Biochemist: The target is a YdhG-like domain-containing protein from Chitinophagaceae, and the binder is a nanobody.

Target sequence: MATVKSDFNQIDEYITAYPPDFQARLQELRKIIRAAAPKAEELISYGMPAYKQQGMLVYFGANKAHIGFYPGGKLSGLDESLQQEISKYKGTPASIHLPYDKAIPKTLVTKIVKYRVSENAANAIIKAEKKAAGKKK

Starting nanobody: QVQLVQSGGGLVQAGGSLRLSCAASVRLDYDTPMGWYRQAPGKQRELVADIIYDGGTEYADSGKGRFTISRDNAKNTVYLQMNRLKPEDTAVYYCHAGNMFTGEEIAWGQGTQVTVSS

Predicted complex (target, then binder):
Amino acid sequence: MATVKSDFNQIDEYITAYPPDFQARLQELRKIIRAAAPKAEELISYGMPAYKQQGMLVYFGANKAHIGFYPGGKLSGLDESLQQEISKYKGTPASIHLPYDKAIPKTLVTKIVKYRVSENAANAIIKAEKKAAGKKK
Amino acid sequence: QVQLVQSGGGLVQAGGSLRLSCAASVRLDYDTPMGWYRQAPGKQRELVADIIYDGGTEYADSGKGRFTISRDNAKNTVYLQMNRLKPEDTAVYYCHAGNMFTGEEIAWGQGTQVTVSS
Repeated sequence: MATVKSDFNQIDEYITAYPPDFQARLQELRKIIRAAAPKAEELISYGMPAYKQQGMLVYFGANKAHIGFYPGGKLSGLDESLQQEISKYKGTPASIHLPYDKAIPKTLVTKIVKYRVSENAANAIIKAEKKAAGKKK
Repeated sequence: QVQLVQSGGGLVQAGGSLRLSCAASVRLDYDTPMGWYRQAPGKQRELVADIIYDGGTEYADSGKGRFTISRDNAKNTVYLQMNRLKPEDTAVYYCHAGNMFTGEEIAWGQGTQVTVSS
């Protein structure tokens, strides 16, 4: 399904501020995230592209040498093959560094985003059940 | 328990500058931004600036272009450089740490008064 254009897109404004080869990688990552979470809202948070669906999902931002990808959640809950794939990348405990000179790992990013969508949906159900229980008093 | 210890602040003439500092007692997780909120008399506490470990920042419109947040990860410390201060910047400034995914509030600093005289 084609993405609906809007008159104002903060993510396009963010991306166009960078060199063309960085822009291509940033748009590649953005397309993968949007395909994996088609209902997510795109916004700018902490000065970088972010995605929200029943809570914050993921963030990404341009740095000098890499894209910083913030997947959220407990990635230790992913299967061992995904954890091993993540370990091939530099990063921090909260981010994966995606080099500009390499293709975005589509399968890895897709699985991470879908995991985060499911995690947020499960947490939203739990929160709604707790809120309903408290109201009966 | 995380402690946020603030320093800086005080009285300054309009047009002047101040630098606020906030040190965390332990290293916070990478998904736990630090920064400042402020509260003027009779107003709600409002965001001033936040910064994540990798340097991503968010600024409230009121200080954008005049305020710069930075961090020294080796010292677990963040700094707010406030330039071209205006009397409307007068408030108590609170250091804050919270989770960028869940919104959980981890800690608040003790607060420091900033007073900008005309």

Where do they meet?

Structural biologist: The site spans target strands bearing Met48, Tyr59 and Tyr70, and loops around Tyr46, Gly72 and Thr92 to Ser95. Numbering is sequential along each chain, not by an antibody scheme. Every structure and binding effect here is a computed guess, presumably reasonable, rather than a measurement.

Biochemist: The first step is Phe101→Ile, in the binder's CDR3. What happens?

Structural biologist: Phe101 lies against target Met56, Leu57, Tyr59, Tyr70, Pro71 and Gly72. The replacement is predicted to impair binding. The nanobody shifts, and Ile101 reaches only target Gly73, perhaps because a short, branched chain cannot cover the same surface.

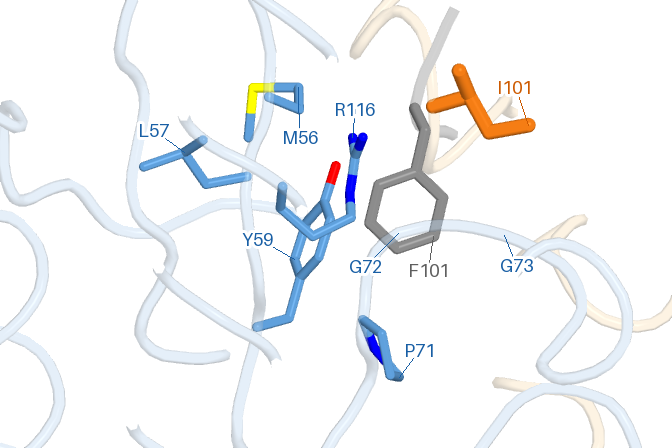
Phe101→Ile, with the old side chain gray, the new one orange, and target residues including Tyr59 and Gly73 blue. Only one of the repeated predictions is pictured each time, with dashes for its possible hydrogen bonds; the text follows the consensus of the predictions, so the two can differ.

Biochemist: What about Tyr30→Phe, Pro33→Ile, Gly56→Thr and Phe101→Tyr together?

Structural biologist: In CDR1, Tyr30 rests on target Thr92, Pro93 and Ala94, and Pro33 on target Tyr46. CDR2's Gly56 grazes that tyrosine, and Phe101 covers the patch just described. Predicted binding is far weaker. The nanobody cannot be placed reliably, so no contact identifies a culprit.

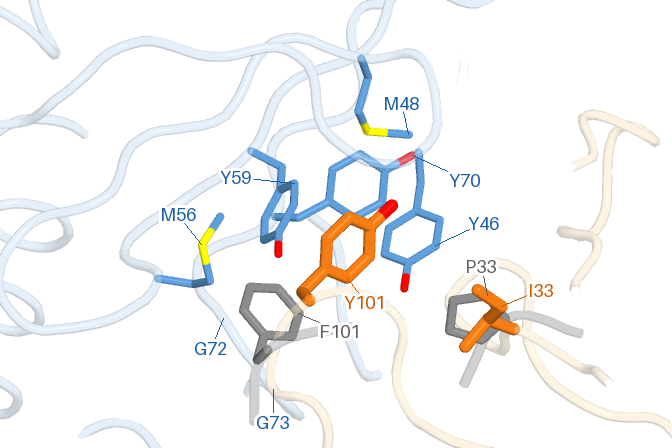
Phe101→Tyr and Pro33→Ile, with target Tyr46, Tyr59 and Tyr70.

Biochemist: And Asp54→Leu, in CDR2?

Structural biologist: Asp54 hydrogen-bonds to target Tyr70 and Ser95. The variant is much less likely to bind, by the model, and its position is uncertain. Leucine is similar in shape, but its side chain cannot form those bonds, which probably explains the loss.

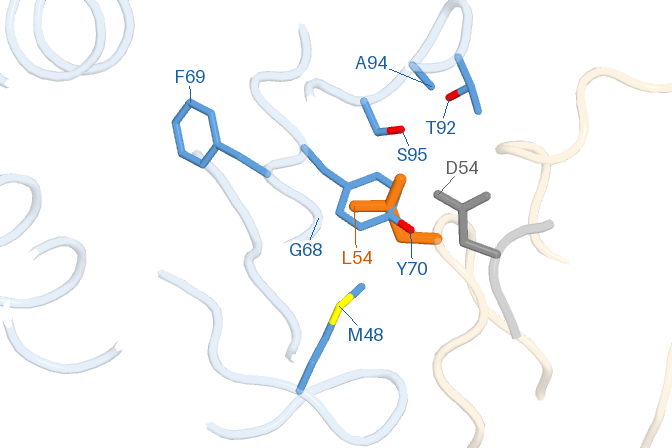
Asp54→Leu, overlaid on the earlier pose, with target Tyr70 and Ser95.

Biochemist: How does Phe101→Met fare?

Structural biologist: It removes the ring lying across target Leu57, Tyr59, Tyr70 and their neighbors. This is predicted to improve binding, and the variant becomes the incumbent, the design later steps build on. Met101 touches target Gly72 and Gly73, with a backbone-to-backbone hydrogen bond to Gly72. Binder Asp29, Glu58 and Met100 also gain contacts with target Lys74, Gly47 and Tyr70, respectively. A flexible, unbranched chain may let CDR3 settle against the target loop.

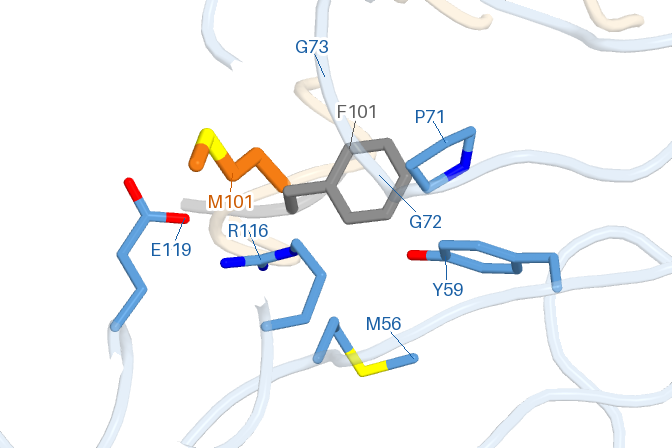
Phe101→Met, with target Tyr59, Gly72 and Gly73.

Biochemist: Next come Tyr30→Leu, Asp31→Thr, Asp50→Tyr and Met100→Tyr.

Structural biologist: In the incumbent, Tyr30 touches target Pro93 and Ala94, Asp31 target Gly73, and Asp50 target Tyr46. Met100 sits among target Tyr46, Tyr59, Tyr70 and Gly72, with a backbone hydrogen bond to Tyr59. The combination is far inferior by the score and gives no dependable arrangement. The new rings might crowd target Tyr46, but the effects cannot be separated.

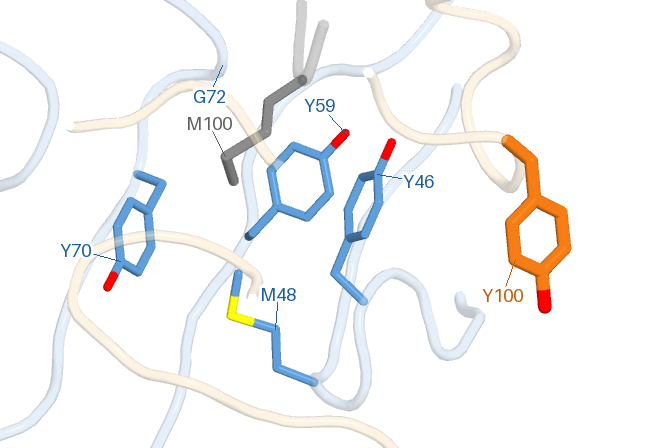
Met100→Tyr, overlaid on the earlier pose, with target Tyr46, Tyr59 and Tyr70.

Biochemist: What does Asp50→Gly do on its own?

Structural biologist: Asp50, in CDR2, leans against target Tyr46. Removing its side chain is predicted to be strongly deleterious, leaving the complex poorly defined. Lost support for the target's ring could be responsible, as could a looser binder backbone.

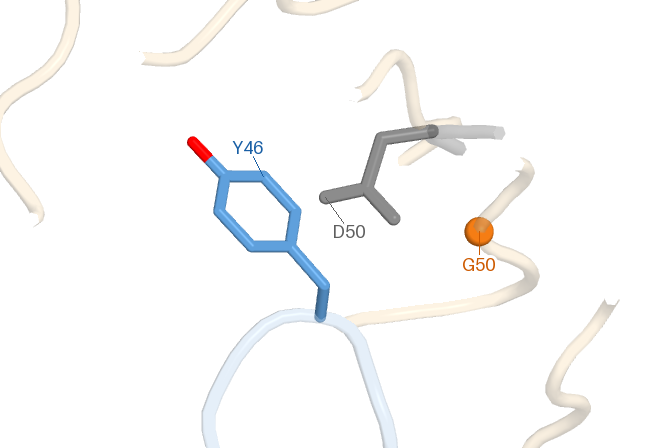
Asp50→Gly, with target Tyr46.

Biochemist: Take Pro33→Tyr, Asp50→Ile, Glu58→Gln and Met100→Gly as a set.

Structural biologist: All four original residues touch target Tyr46. Glu58 also meets target Gly47, and Met100 reaches across to target Tyr59 and Tyr70. Predicted binding is much weaker, with no trustworthy placement. Together, these replacements plausibly dismantle the cradle around target Tyr46.

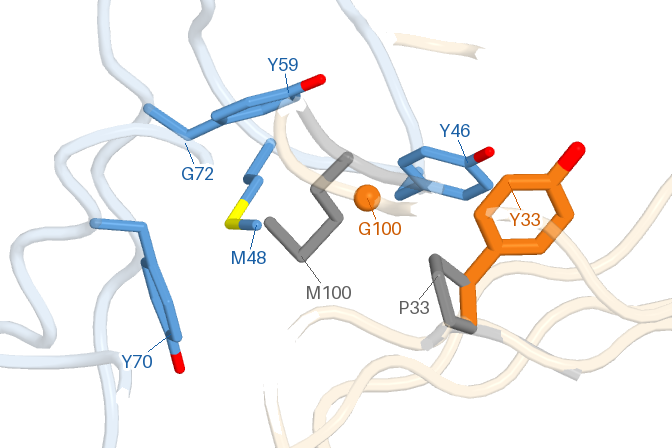
Met100→Gly and Pro33→Tyr, overlaid on the earlier pose, with target Tyr46, Tyr59 and Tyr70.

Biochemist: And Tyr30→Leu alone?

Structural biologist: Tyr30 lies on target Pro93 and Ala94. The replacement is predicted to impair binding greatly. Leu30 makes no lasting contact, although binder Asp31 picks up target Ala94 and binder Met100 target Met48. Aromatic rings often stack well on proline, and leucine probably lacks the necessary reach and flat face.

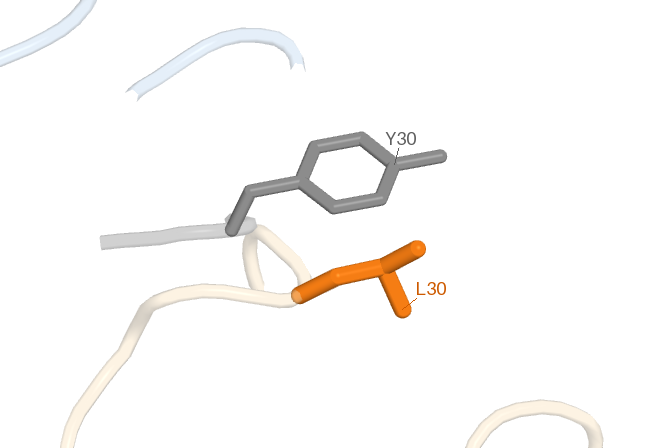
Tyr30→Leu, with the old binder overlaid on the new pose and no target residue near enough to draw.

Biochemist: What about a polar residue there, Tyr30→Asn?

Structural biologist: The same contacts with target Pro93 and Ala94 are at stake. The variant is inferior to the incumbent by the score. Asn30 finds no stable partner, and the nanobody shifts: its Ile52 and Glu58 leave target Tyr46, while its Asn99 and Glu104 gain backbone hydrogen bonds to that residue. Those bonds may explain why the penalty is smaller than with leucine.

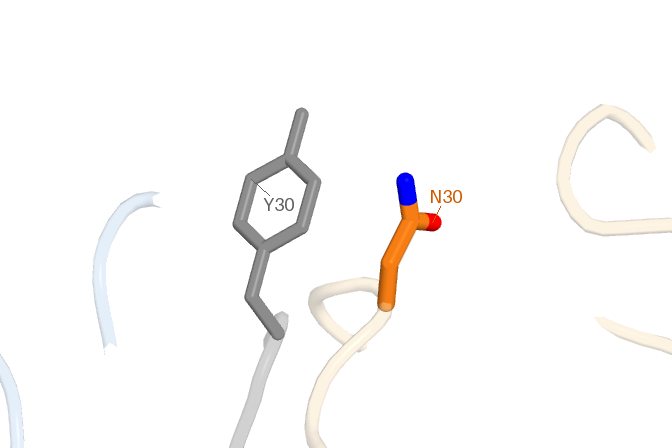
Tyr30→Asn, with the old binder overlaid on the new pose and no target residue within drawing range.

Biochemist: The next step is Asp54→Tyr.

Structural biologist: Asp54 hydrogen-bonds to target Tyr70 and Ser95 and here also touches target Thr92. By the model, the variant is far less likely to bind. Tyr54 keeps only the Thr92 contact, suggesting that a bulky phenol cannot stand in for the carboxylate.

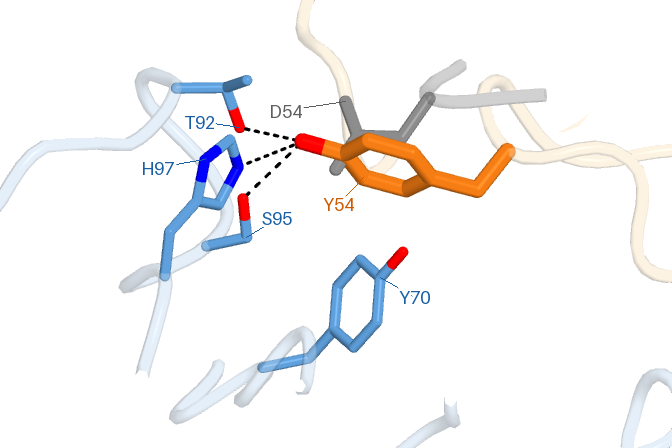
Asp54→Tyr, with target Tyr70, Thr92, Ser95 and His97.

Biochemist: How about Ile52→Thr, nearby in CDR2?

Structural biologist: Ile52 contacts target Tyr46, Met48 and Tyr70. The replacement is predicted to be beneficial and joins Met101 in the incumbent. Thr52 stays against target Tyr70 and hydrogen-bonds to it. Binder Asp54 adds a hydrogen bond to target His97, and binder Glu58 leaves target Tyr46 to bond with target Tyr14. The smaller, hydroxyl-bearing residue may let CDR2 fit these polar groups better.

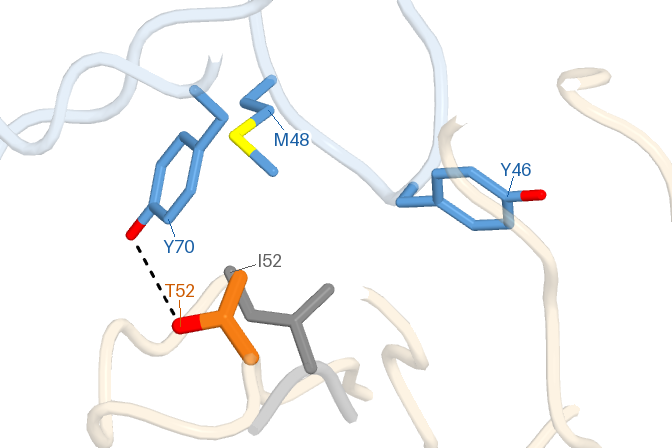
Ile52→Thr, with target Tyr46, Met48 and Tyr70.

Biochemist: What follows from Asp54→Glu, Gly56→Phe, Gly98→Arg and Met101→Phe together?

Structural biologist: Asp54 bonds to target Tyr70, Ser95 and His97. Gly56 only skims target Asn63 and Tyr70, as CDR3's Gly98 does target Tyr46, and Met101 lies along target Gly72 and Gly73. Predicted binding is stronger, so all four enter the incumbent.

In a shifted pose, Glu54 keeps the hydrogen bonds, and Phe56 covers target Met48, Gly61, Ala62, Asn63 and Tyr70. Arg98 still only brushes target Tyr46. Phe101 gives up the backbone bond but spreads over target Leu57, Tyr59, Tyr70, Pro71 and Gly72. Binder Thr52 and Glu58 trade their hydrogen bonds for contact with target Tyr46. The surface newly buried by Phe56 is an attractive explanation, but no replacement is isolated.

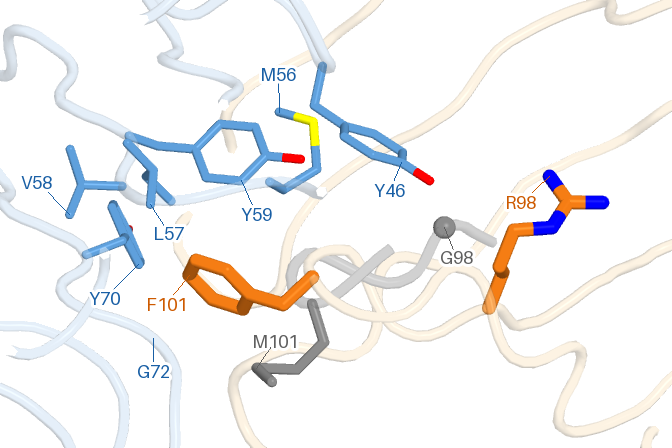
Met101→Phe and Gly98→Arg, with target Tyr46, Leu57, Tyr59 and Tyr70.

Biochemist: And from Asp50→Ile, Phe56→Tyr, Met100→Ile and Phe101→Leu together?

Structural biologist: Asp50 touches target Tyr46, Met100 lies among target Tyr46, Tyr59 and Tyr70, and the phenylalanines cover the patches just described. The set is predicted to be highly deleterious, and no convincing complex emerges. Branched chains may fit the target's tyrosines poorly, though there are no contacts to confirm that.

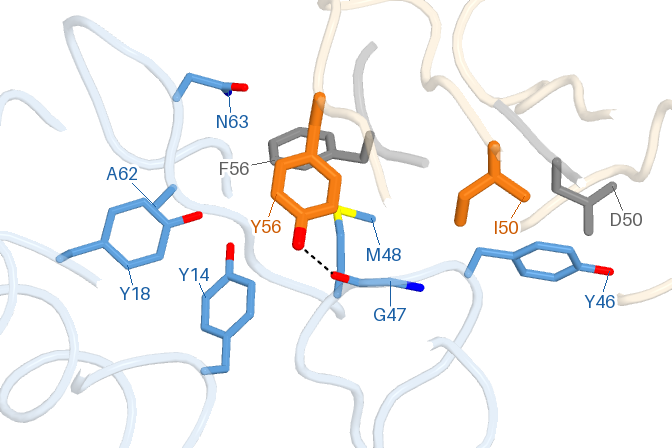
Phe56→Tyr and Asp50→Ile, with target Tyr46, Met48, Ala62 and Asn63.

Biochemist: What does Glu54→Tyr do in this setting?

Structural biologist: Glu54 hydrogen-bonds to target Tyr70, Ser95 and His97 and touches Thr92. By the score, the variant is far inferior. Tyr54 lies instead against target Met48, Gly61 and Asn63, bonding to Asn63 and Tyr70, while binder Met100 loses target Tyr70. Bonds elsewhere apparently do not make up for those to Ser95 and His97.

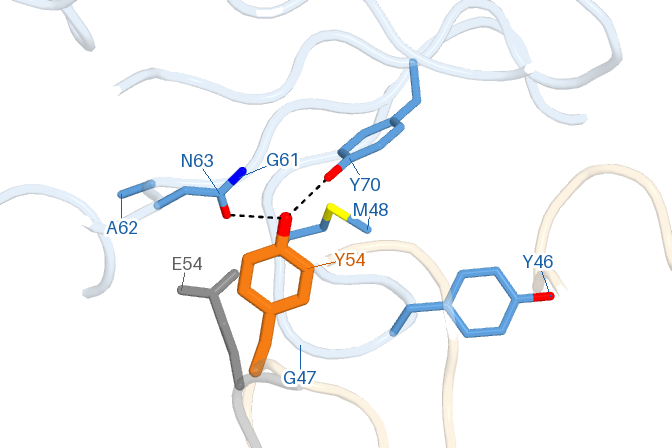
Glu54→Tyr, with the old binder overlaid on the new pose, beside target Met48, Asn63 and Tyr70.

Biochemist: And Glu58→His?

Structural biologist: Glu58, in CDR2, flanks target Tyr46. Predicted binding is weaker. His58 keeps that contact and adds target Gly47, while binder Thr52 loses touch with target Tyr46. That exchange does not clearly explain the result.

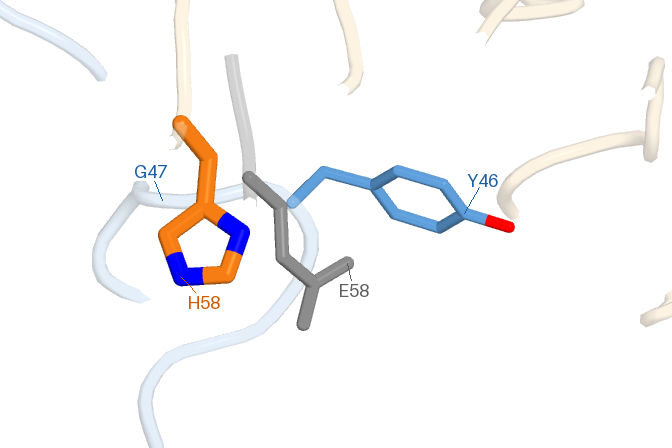
Glu58→His, with target Tyr46 and Gly47.

Biochemist: How does Glu54→Met compare with the incumbent?

Structural biologist: It removes the carboxylate held by target Tyr70, Ser95 and His97, and is predicted to impair binding severely. Met54 merely rests on target Tyr70. Binder Phe56 loses target Gly61 and Ala62, and binder Tyr30 swaps target Thr92 for Lys74. Gains such as a hydrogen bond from binder Asp50 to target Tyr46 seem not to offset the missing polar anchor.

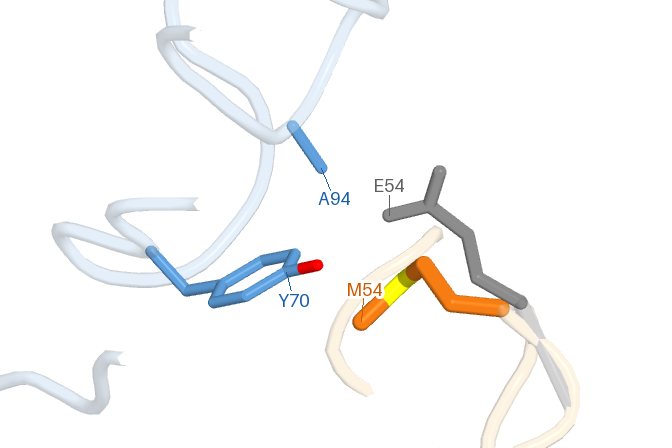
Glu54→Met, with the old binder overlaid on the new pose, beside target Tyr70 and Ala94.

Biochemist: Back in CDR1, what about Tyr30→Arg?

Structural biologist: Tyr30 covers target Thr92, Pro93 and Ala94. The model makes this variant much less likely to bind and cannot position it with confidence. A long, charged chain seems no substitute for the ring, consistent with leucine and asparagine.

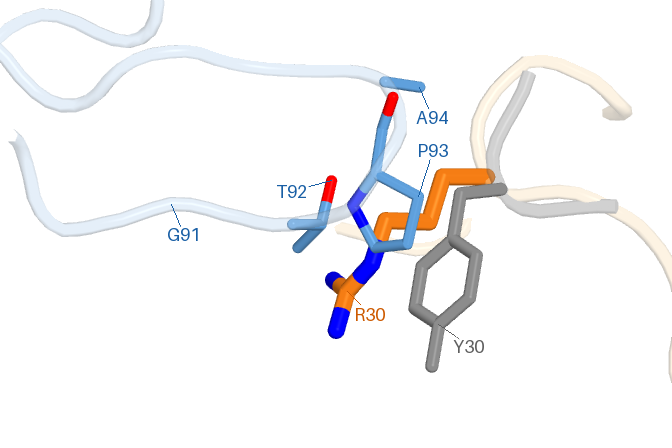
Tyr30→Arg, overlaid on the earlier pose, with target Thr92, Pro93 and Ala94.

Biochemist: And Glu54→Gln?

Structural biologist: This puts an amide in place of the acid that bonds to target Tyr70, Ser95 and His97. Predicted binding is far weaker, and the binding geometry is unresolved. Since glutamine is nearly the same size, the site probably favors the negative charge, or a pair of oxygens that both accept hydrogen bonds.

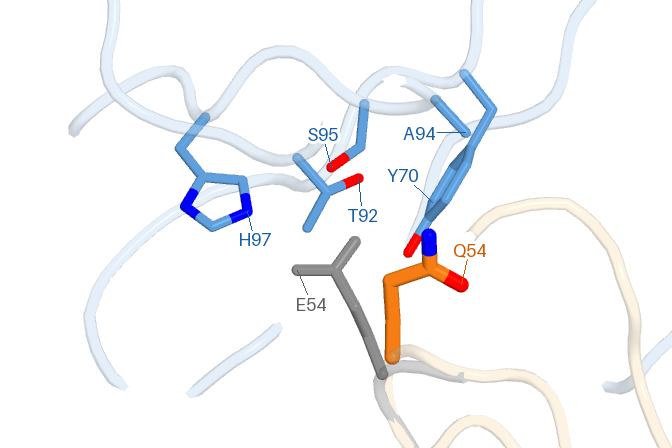
Glu54→Gln, overlaid on the earlier pose, with target Tyr70, Ser95 and His97.

Biochemist: Which design comes out best overall?

Structural biologist: The one carrying Ile52→Thr, Asp54→Glu, Gly56→Phe and Gly98→Arg, with position 101 back to phenylalanine. It is far superior to the start by the score, and its interface is predicted with confidence.

Final nanobody: QVQLVQSGGGLVQAGGSLRLSCAASVRLDYDTPMGWYRQAPGKQRELVADITYEGFTEYADSGKGRFTISRDNAKNTVYLQMNRLKPEDTAVYYCHARNMFTGEEIAWGQGTQVTVSS

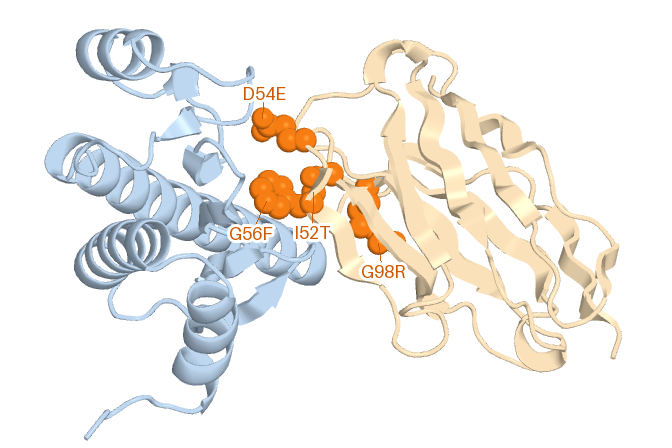
The whole final complex, with the target pale blue, the binder pale orange, and side chains that differ from the start as orange spheres.

Biochemist: So what does this target want from a binder?

Structural biologist: The predictions most clearly favor an acid at binder position 54, facing target Tyr70, Ser95 and His97, and tyrosine at 30, against the target's Pro93 loop. They also favor surrounding target Tyr46 with binder Pro33, Asp50, Thr52, Glu58 and Met100, although positions 33 and 100 change only in combinations. Binder Phe56 covers the target patch around Met48, but its benefit is inseparable from the accompanying replacements. At binder position 101, methionine is preferred in the starting context, while phenylalanine serves in the final one.

They argue against an uncharged residue at binder position 54, even glutamine, and against losing the ring at 30. Glycine at 50, histidine at 58 and isoleucine at 101 are also disfavored.